Researcher: The target is large ribosomal subunit protein eL31 from Thermoprotei.

Target sequence: MSEEGKITRSIHVIPLKRVYWGRRTNRADRAVRLIRKYVRRHFKEAEKIIIDPAVNEYVWSRSREKPPRRVIVEIRFDKEEKTAKVLLIRSSKAKIMSANSK

Starting binder: QYEVIPLPDVSSIDEAFSKSKERILENPELPDGGRLFIFYDKKNDVYYDIHVRRLSENSFEFDARIRPASQQ

Predicted starting complex, target first:
Amino acid sequence: MSEEGKITRSIHVIPLKRVYWGRRTNRADRAVRLIRKYVRRHFKEAEKIIIDPAVNEYVWSRSREKPPRRVIVEIRFDKEEKTAKVLLIRSSKAKIMSANSK
Amino acid sequence: QYEVIPLPDVSSIDEAFSKSKERILENPELPDGGRLFIFYDKKNDVYYDIHVRRLSENSFEFDARIRPASQQ
Repeated sequence: MSEEGKITRSIHVIPLKRVYWGRRTNRADRAVRLIRKYVRRHFKEAEKIIIDPAVNEYVWSRSREKPPRRVIVEIRFDKEEKTAKVLLIRSSKAKIMSANSK
Repeated sequence: QYEVIPLPDVSSIDEAFSKSKERILENPELPDGGRLFIFYDKKNDVYYDIHVRRLSENSFEFDARIRPASQQ
């Protein structure tokens, strides 16, 4: 089987700022839902989405009403389990957030 | 067209992914064909060929293949 030595991971910058267009009181909860919706849209074969606790901690760390405007994640998709695992990328070096098409 | 970058040895595929991610986060501009990072794992005597390509304005895909170094 030629793919047994092939392992795929991906990095995504997920915009979250639209949660600020709605109710203030549950913005962080809606931000996490937006992350799940993003993963479901981009990984249609995924039946289960596991968001690593570090991602949730980052989204809720400042205030439940002031989530970050975007998050950088690594997504690992397991074809056998049909599971997408979402991991936080620490972004101290993240030019990727400002270099959209370049 | 791939840009091929040989990098220092690693001890696992997770380390290879970590170093390639670091390089992309520092310099996210890619040629149209992407970028190929090649790592050697001395312990297991294999290469990790990690091909990185841009999926969209805000996403990258990293495909790793494990290739025997000297047994072919």

Modeller: All structures and outcomes here, including every judgement of binding, come from prediction rather than measurement.

Researcher: The first candidate edits the binder with serine in place of Glu22, tryptophan in place of Glu26 and asparagine in place of Phe60. What do the originals touch?

Modeller: In the first helix, Glu22 has no lasting contact and Glu26 grazes target Lys95. Phe60, on the fourth strand, makes a backbone hydrogen bond with target Ile11 and rests against target Ile96. The predicted effect is strongly negative, with no reliable docked position. Losing the aromatic ring may matter, but the edits cannot be separated here.

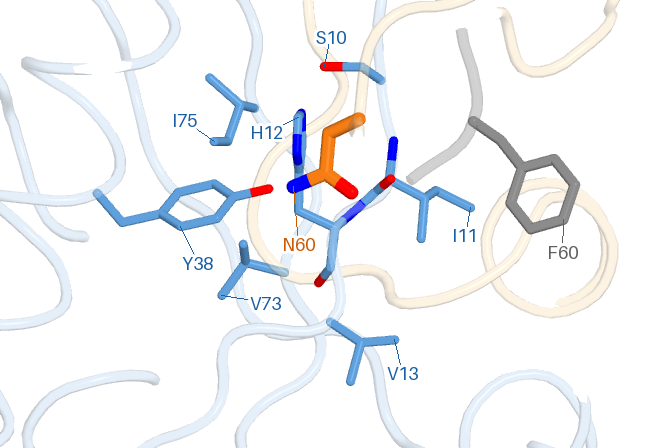
Asparagine in place of Phe60, overlaid on the earlier pose near target Ile11 and Val13, with the old side chain gray, the new orange and target residues blue. These views use one predicted model apiece and draw its polar contacts as dashes; a bond that most other predictions lack is treated as absent in the text.

Researcher: What about glutamine in place of Phe60, alone?

Modeller: This changes the same side chain beside target Ile11 and Ile96. It comes out far behind the reference, still the starting design, and its placement is uncertain. A polar amide probably cannot replace a ring on that hydrophobic surface.

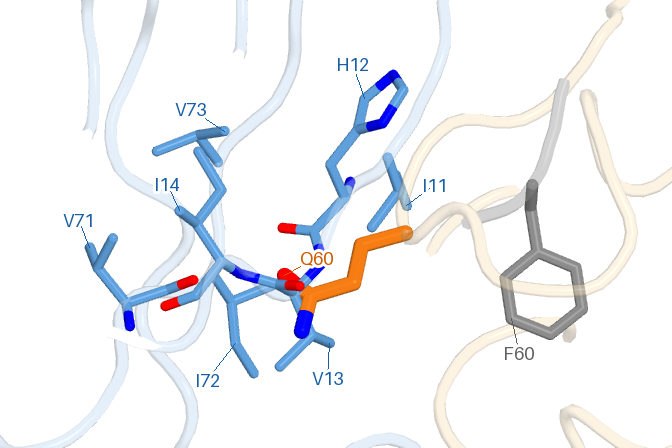
Glutamine in place of Phe60, overlaid on the earlier pose near target Ile11, His12 and Val13.

Researcher: And glutamate in place of Asp63?

Modeller: Asp63, on the same strand, lies against target Lys6 and hydrogen-bonds to target Thr8. The prediction is essentially unchanged, so the reference stays. Glutamate keeps the lysine contact without the hydrogen bond, while binder Leu25 gains contact with target Ala94. That bond appears dispensable.

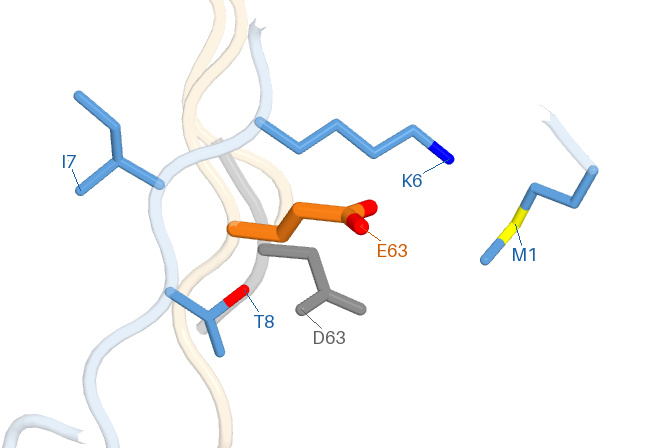
Glutamate in place of Asp63, with target Lys6, Ile7 and Thr8.

Researcher: Suppose it is arginine in place of Asp63?

Modeller: That reverses the charge beside target Lys6 and Thr8, and the predicted effect is negative. Arginine only brushes target Ile7 and Thr8. Since glutamate also loses the hydrogen bond, the likelier problem is positive charge near the lysine.

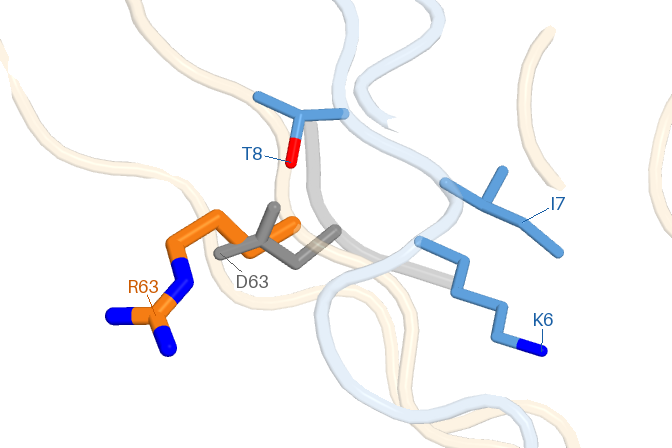
Arginine in place of Asp63, with target Lys6, Ile7 and Thr8.

Researcher: How does proline in place of Lys21 fare?

Modeller: Lys21 reaches from the first helix to touch target Ile11 and form a salt bridge with target Glu74. The candidate falls far behind in the prediction, with no dependable pose. Proline lacks both that reach and a backbone amide hydrogen, so it probably disrupts the helix too.

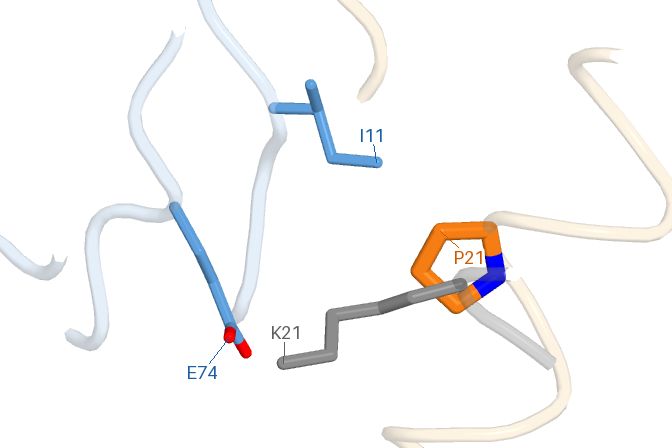
Proline in place of Lys21, with target Ile11 and Glu74.

Researcher: What happens with glutamine in place of Pro28?

Modeller: Pro28 sits in the loop after that helix, against target Lys95 and Ile96. Here the predicted effect is heavily negative, and the docking is unresolved. Proline's rigid ring may both shape the loop and supply a nonpolar contact.

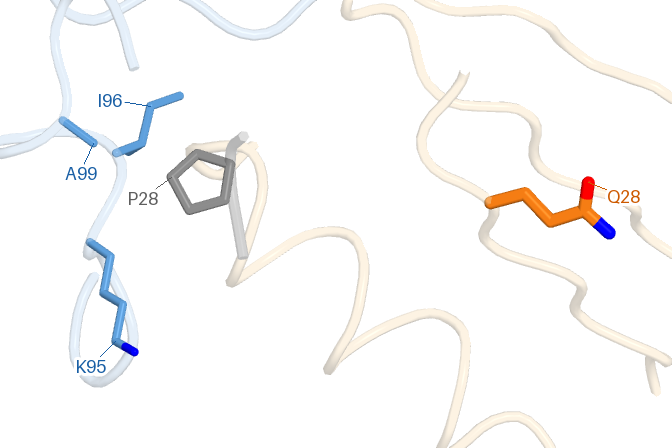
Glutamine in place of Pro28, overlaid on the earlier pose near target Lys95 and Ile96.

Researcher: Now take methionine in place of Phe17, tyrosine in place of Ala64 and glutamate in place of Arg65.

Modeller: Helical Phe17 covers target Ile7 and Arg9. On the fourth strand, Ala64 pairs its backbone with target Ile7, and Arg65 touches target Lys6. This combination comes out far behind, without a trustworthy predicted pose. Removing one ring or crowding the strand with another could explain it, but no edit is isolated.

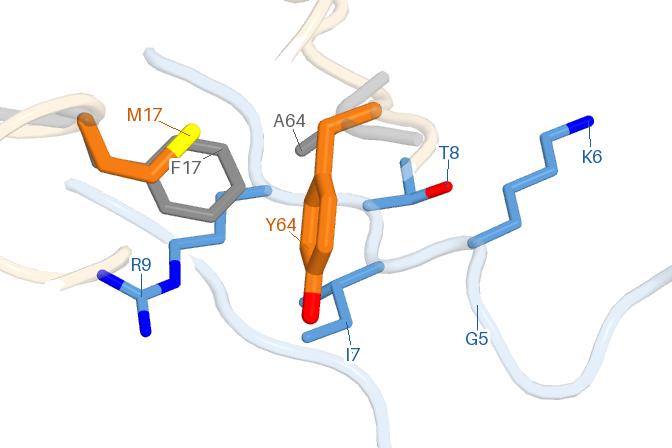
Tyrosine in place of Ala64 and methionine in place of Phe17, overlaid on the earlier pose near target Lys6, Ile7 and Arg9.

Researcher: What does valine in place of Phe62 do?

Modeller: Phe62 hydrogen-bonds through its backbone to target Arg9, and lies against both that residue and target Ile11. The prediction turns sharply negative and offers no convincing arrangement. Valine suits strands, but is probably too small to cover both neighbours.

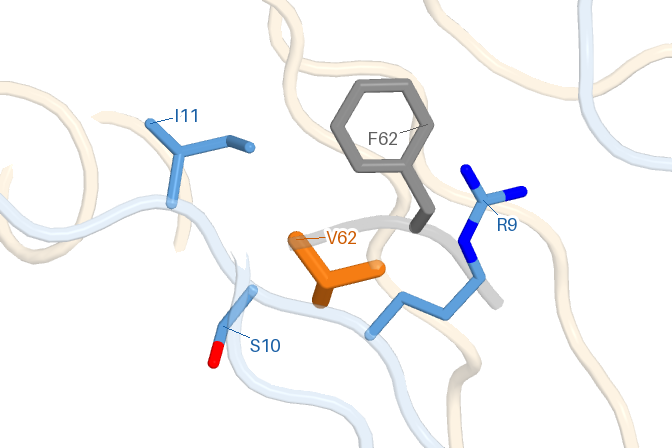
Valine in place of Phe62, with target Arg9, Ser10 and Ile11.

Researcher: Consider alanine in place of Leu25, asparagine in place of Glu26 and leucine in place of Arg54.

Modeller: Helical Leu25 nestles against target Ile89 and Ile96, with a backbone hydrogen bond to target Lys95, which Glu26 skims. Arg54, on the third strand, has no stable target contact. Together they land far behind in the prediction, with no settled pose. Lost leucine packing is plausible, though the other edits may contribute.

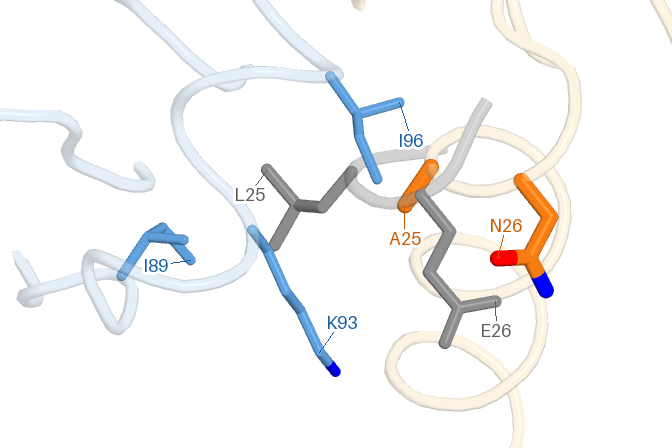
Alanine in place of Leu25 and asparagine in place of Glu26, with target Ile89, Lys93 and Ile96.

Researcher: And tryptophan in place of Phe60?

Modeller: Phe60 has its backbone bond to target Ile11 and side-chain contact with target Ile96. The predicted effect is positive, and this becomes the reference. Tryptophan keeps the same partners, so the contacts alone don't explain the gain. A broader ring may cover the hydrophobic surface better, consistent with glutamine's poor showing.

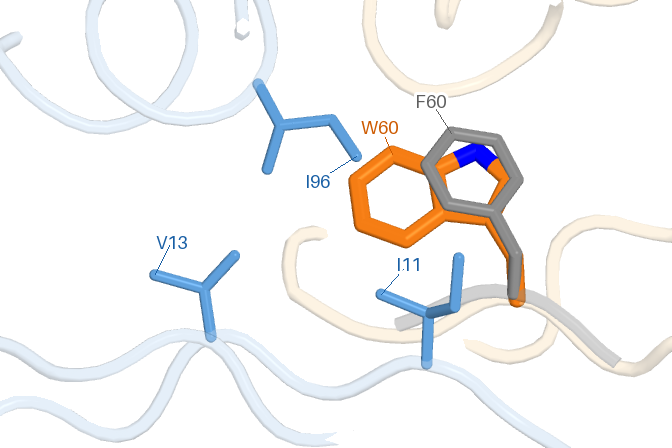
Tryptophan in place of Phe60, with target Ile11, Val13 and Ile96.

Researcher: On that background, what about methionine in place of Lys21?

Modeller: Lys21 supplies the contact with target Ile11 and the salt bridge to target Glu74. Methionine comes out ahead in the prediction and joins Trp60 in the reference. It packs against target Arg9, Ile11 and Glu74. Nonpolar coverage seems worth more than the charge pair, and methionine, unlike proline, suits a helix.

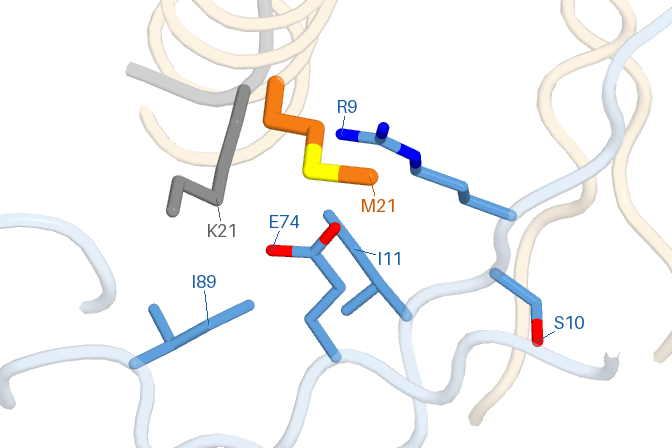
Methionine in place of Lys21, with target Arg9, Ile11 and Glu74.

Researcher: Does isoleucine in place of Val4 matter?

Modeller: Val4, on the binder's first strand, has no persistent target contact. The predicted effect is neutral, and the edit is not kept. Isoleucine makes none either, as expected for a conservative change outside the interface.

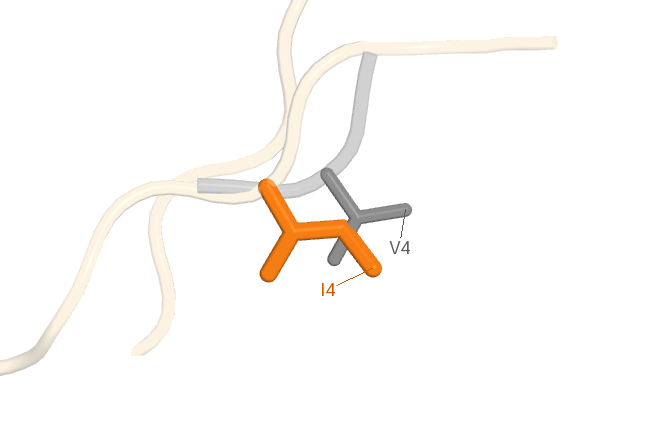
Isoleucine in place of Val4, with no target residue near enough to draw.

Researcher: How about glycine in place of Leu7, leucine in place of Ser59 and tyrosine in place of Arg65?

Modeller: Binder Leu7 is in a loop, without steady target contact. Ser59, on the fourth strand, touches target His12, and in the current reference Arg65 sits near the like charge of target Lys6. The predicted effect is positive, so all three enter the reference. Gly7 stays clear of the target, Leu59 rests on the histidine and Tyr65 on the lysine. Less repulsion or fuller packing could help, but no single edit can take the credit.

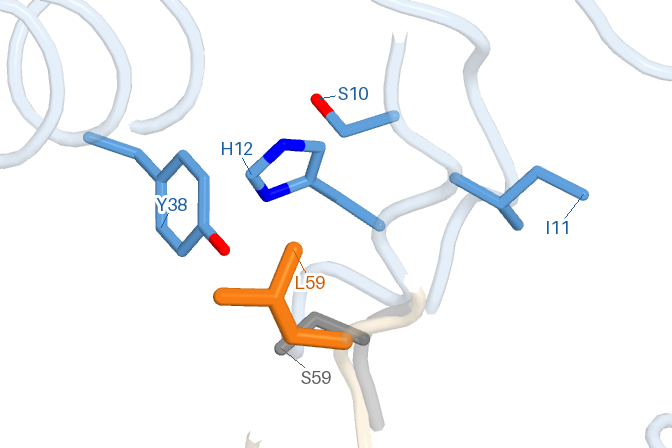
Leucine in place of Ser59, with target Ser10, Ile11, His12 and Tyr38.

Researcher: What follows from aspartate in place of Glu22?

Modeller: In this reference, Glu22 just grazes target Lys93. The candidate comes out level in the prediction and is not adopted. Aspartate forms a salt bridge with that lysine, and binder Leu25 regains its backbone bond to target Lys95. These bring no clear gain, perhaps because water competes for such polar contacts.

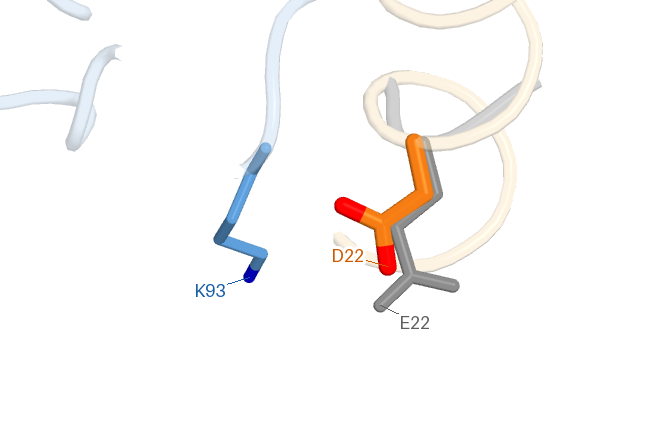
Aspartate in place of Glu22, with target Lys93.

Researcher: And leucine in place of Glu26?

Modeller: Glu26 also only skims target Lys93. The prediction hardly moves, and the reference stands. Leucine brushes target Lys93 and Lys95, while binder Leu25 loses its contact with the former. This position is probably too peripheral for a nonpolar side chain to help.

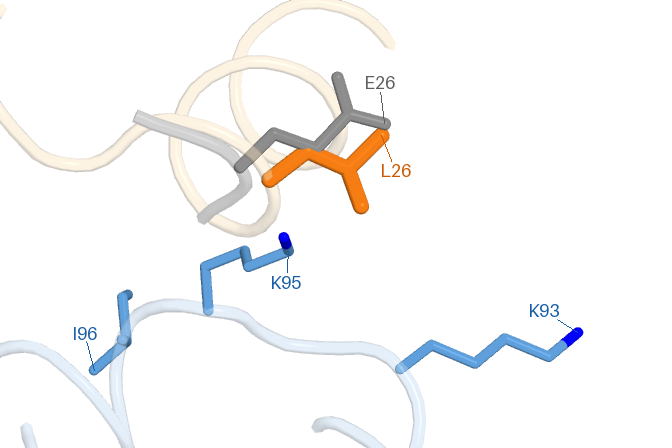
Leucine in place of Glu26, with target Lys93, Lys95 and Ile96.

Researcher: What about isoleucine in place of Glu26?

Modeller: It replaces the same faint contact with target Lys93, and the predicted effect is again neutral, leaving the reference unchanged. Isoleucine scarcely reaches target Lys95, which also suggests a tolerant edge position.

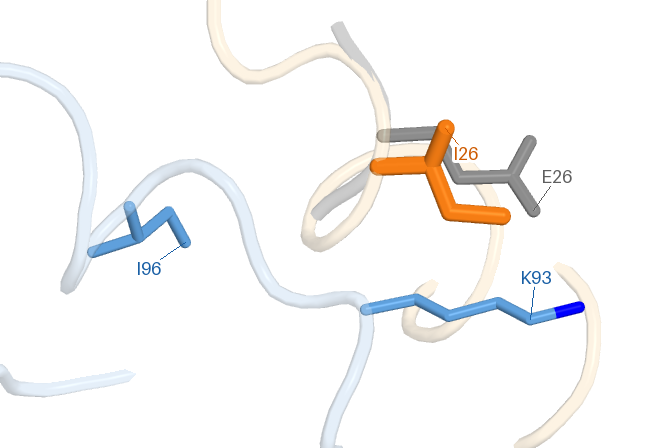
Isoleucine in place of Glu26, with target Lys93 and Ile96.

Researcher: Which design is best overall?

Modeller: The reference carrying Gly7, Met21, Leu59, Trp60 and Tyr65. It comes out far ahead of the start, with a confidently predicted interface.

Final binder: QYEVIPGPDVSSIDEAFSKSMERILENPELPDGGRLFIFYDKKNDVYYDIHVRRLSENLWEFDAYIRPASQQ

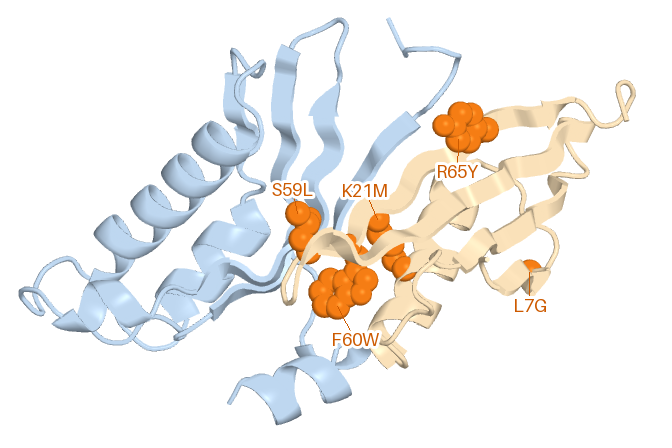
The final complex, with the target pale blue, the binder pale orange and side chains differing from the start as orange spheres.

Researcher: So what does this target want from a binder?

Modeller: The predictions favor a strand paired along its edge, with binder Asn58, Trp60, Phe62 and Ala64 making backbone bonds to target Val13, Ile11, Arg9 and Ile7, respectively. They favor large aromatics at binder positions 60 and 62, methionine at 21, proline at 28 against target Ile96, and an acidic residue at 63 near target Lys6.

The binder's helix completes the modelled interface: Ile13 and Phe17 cover target Ile7, Asp14 forms a salt bridge with target Arg9, and Leu25 meets target Ile11, Ile89 and Lys93. None of these is tested alone, and Leu59 and Tyr65 are supported only as part of a combination.

On the binder, the predictions argue against a polar amide at 60 or 28, a small side chain at 62, proline at 21 and positive charge at 63. The single edits at 4, 22 and 26 make little predicted difference.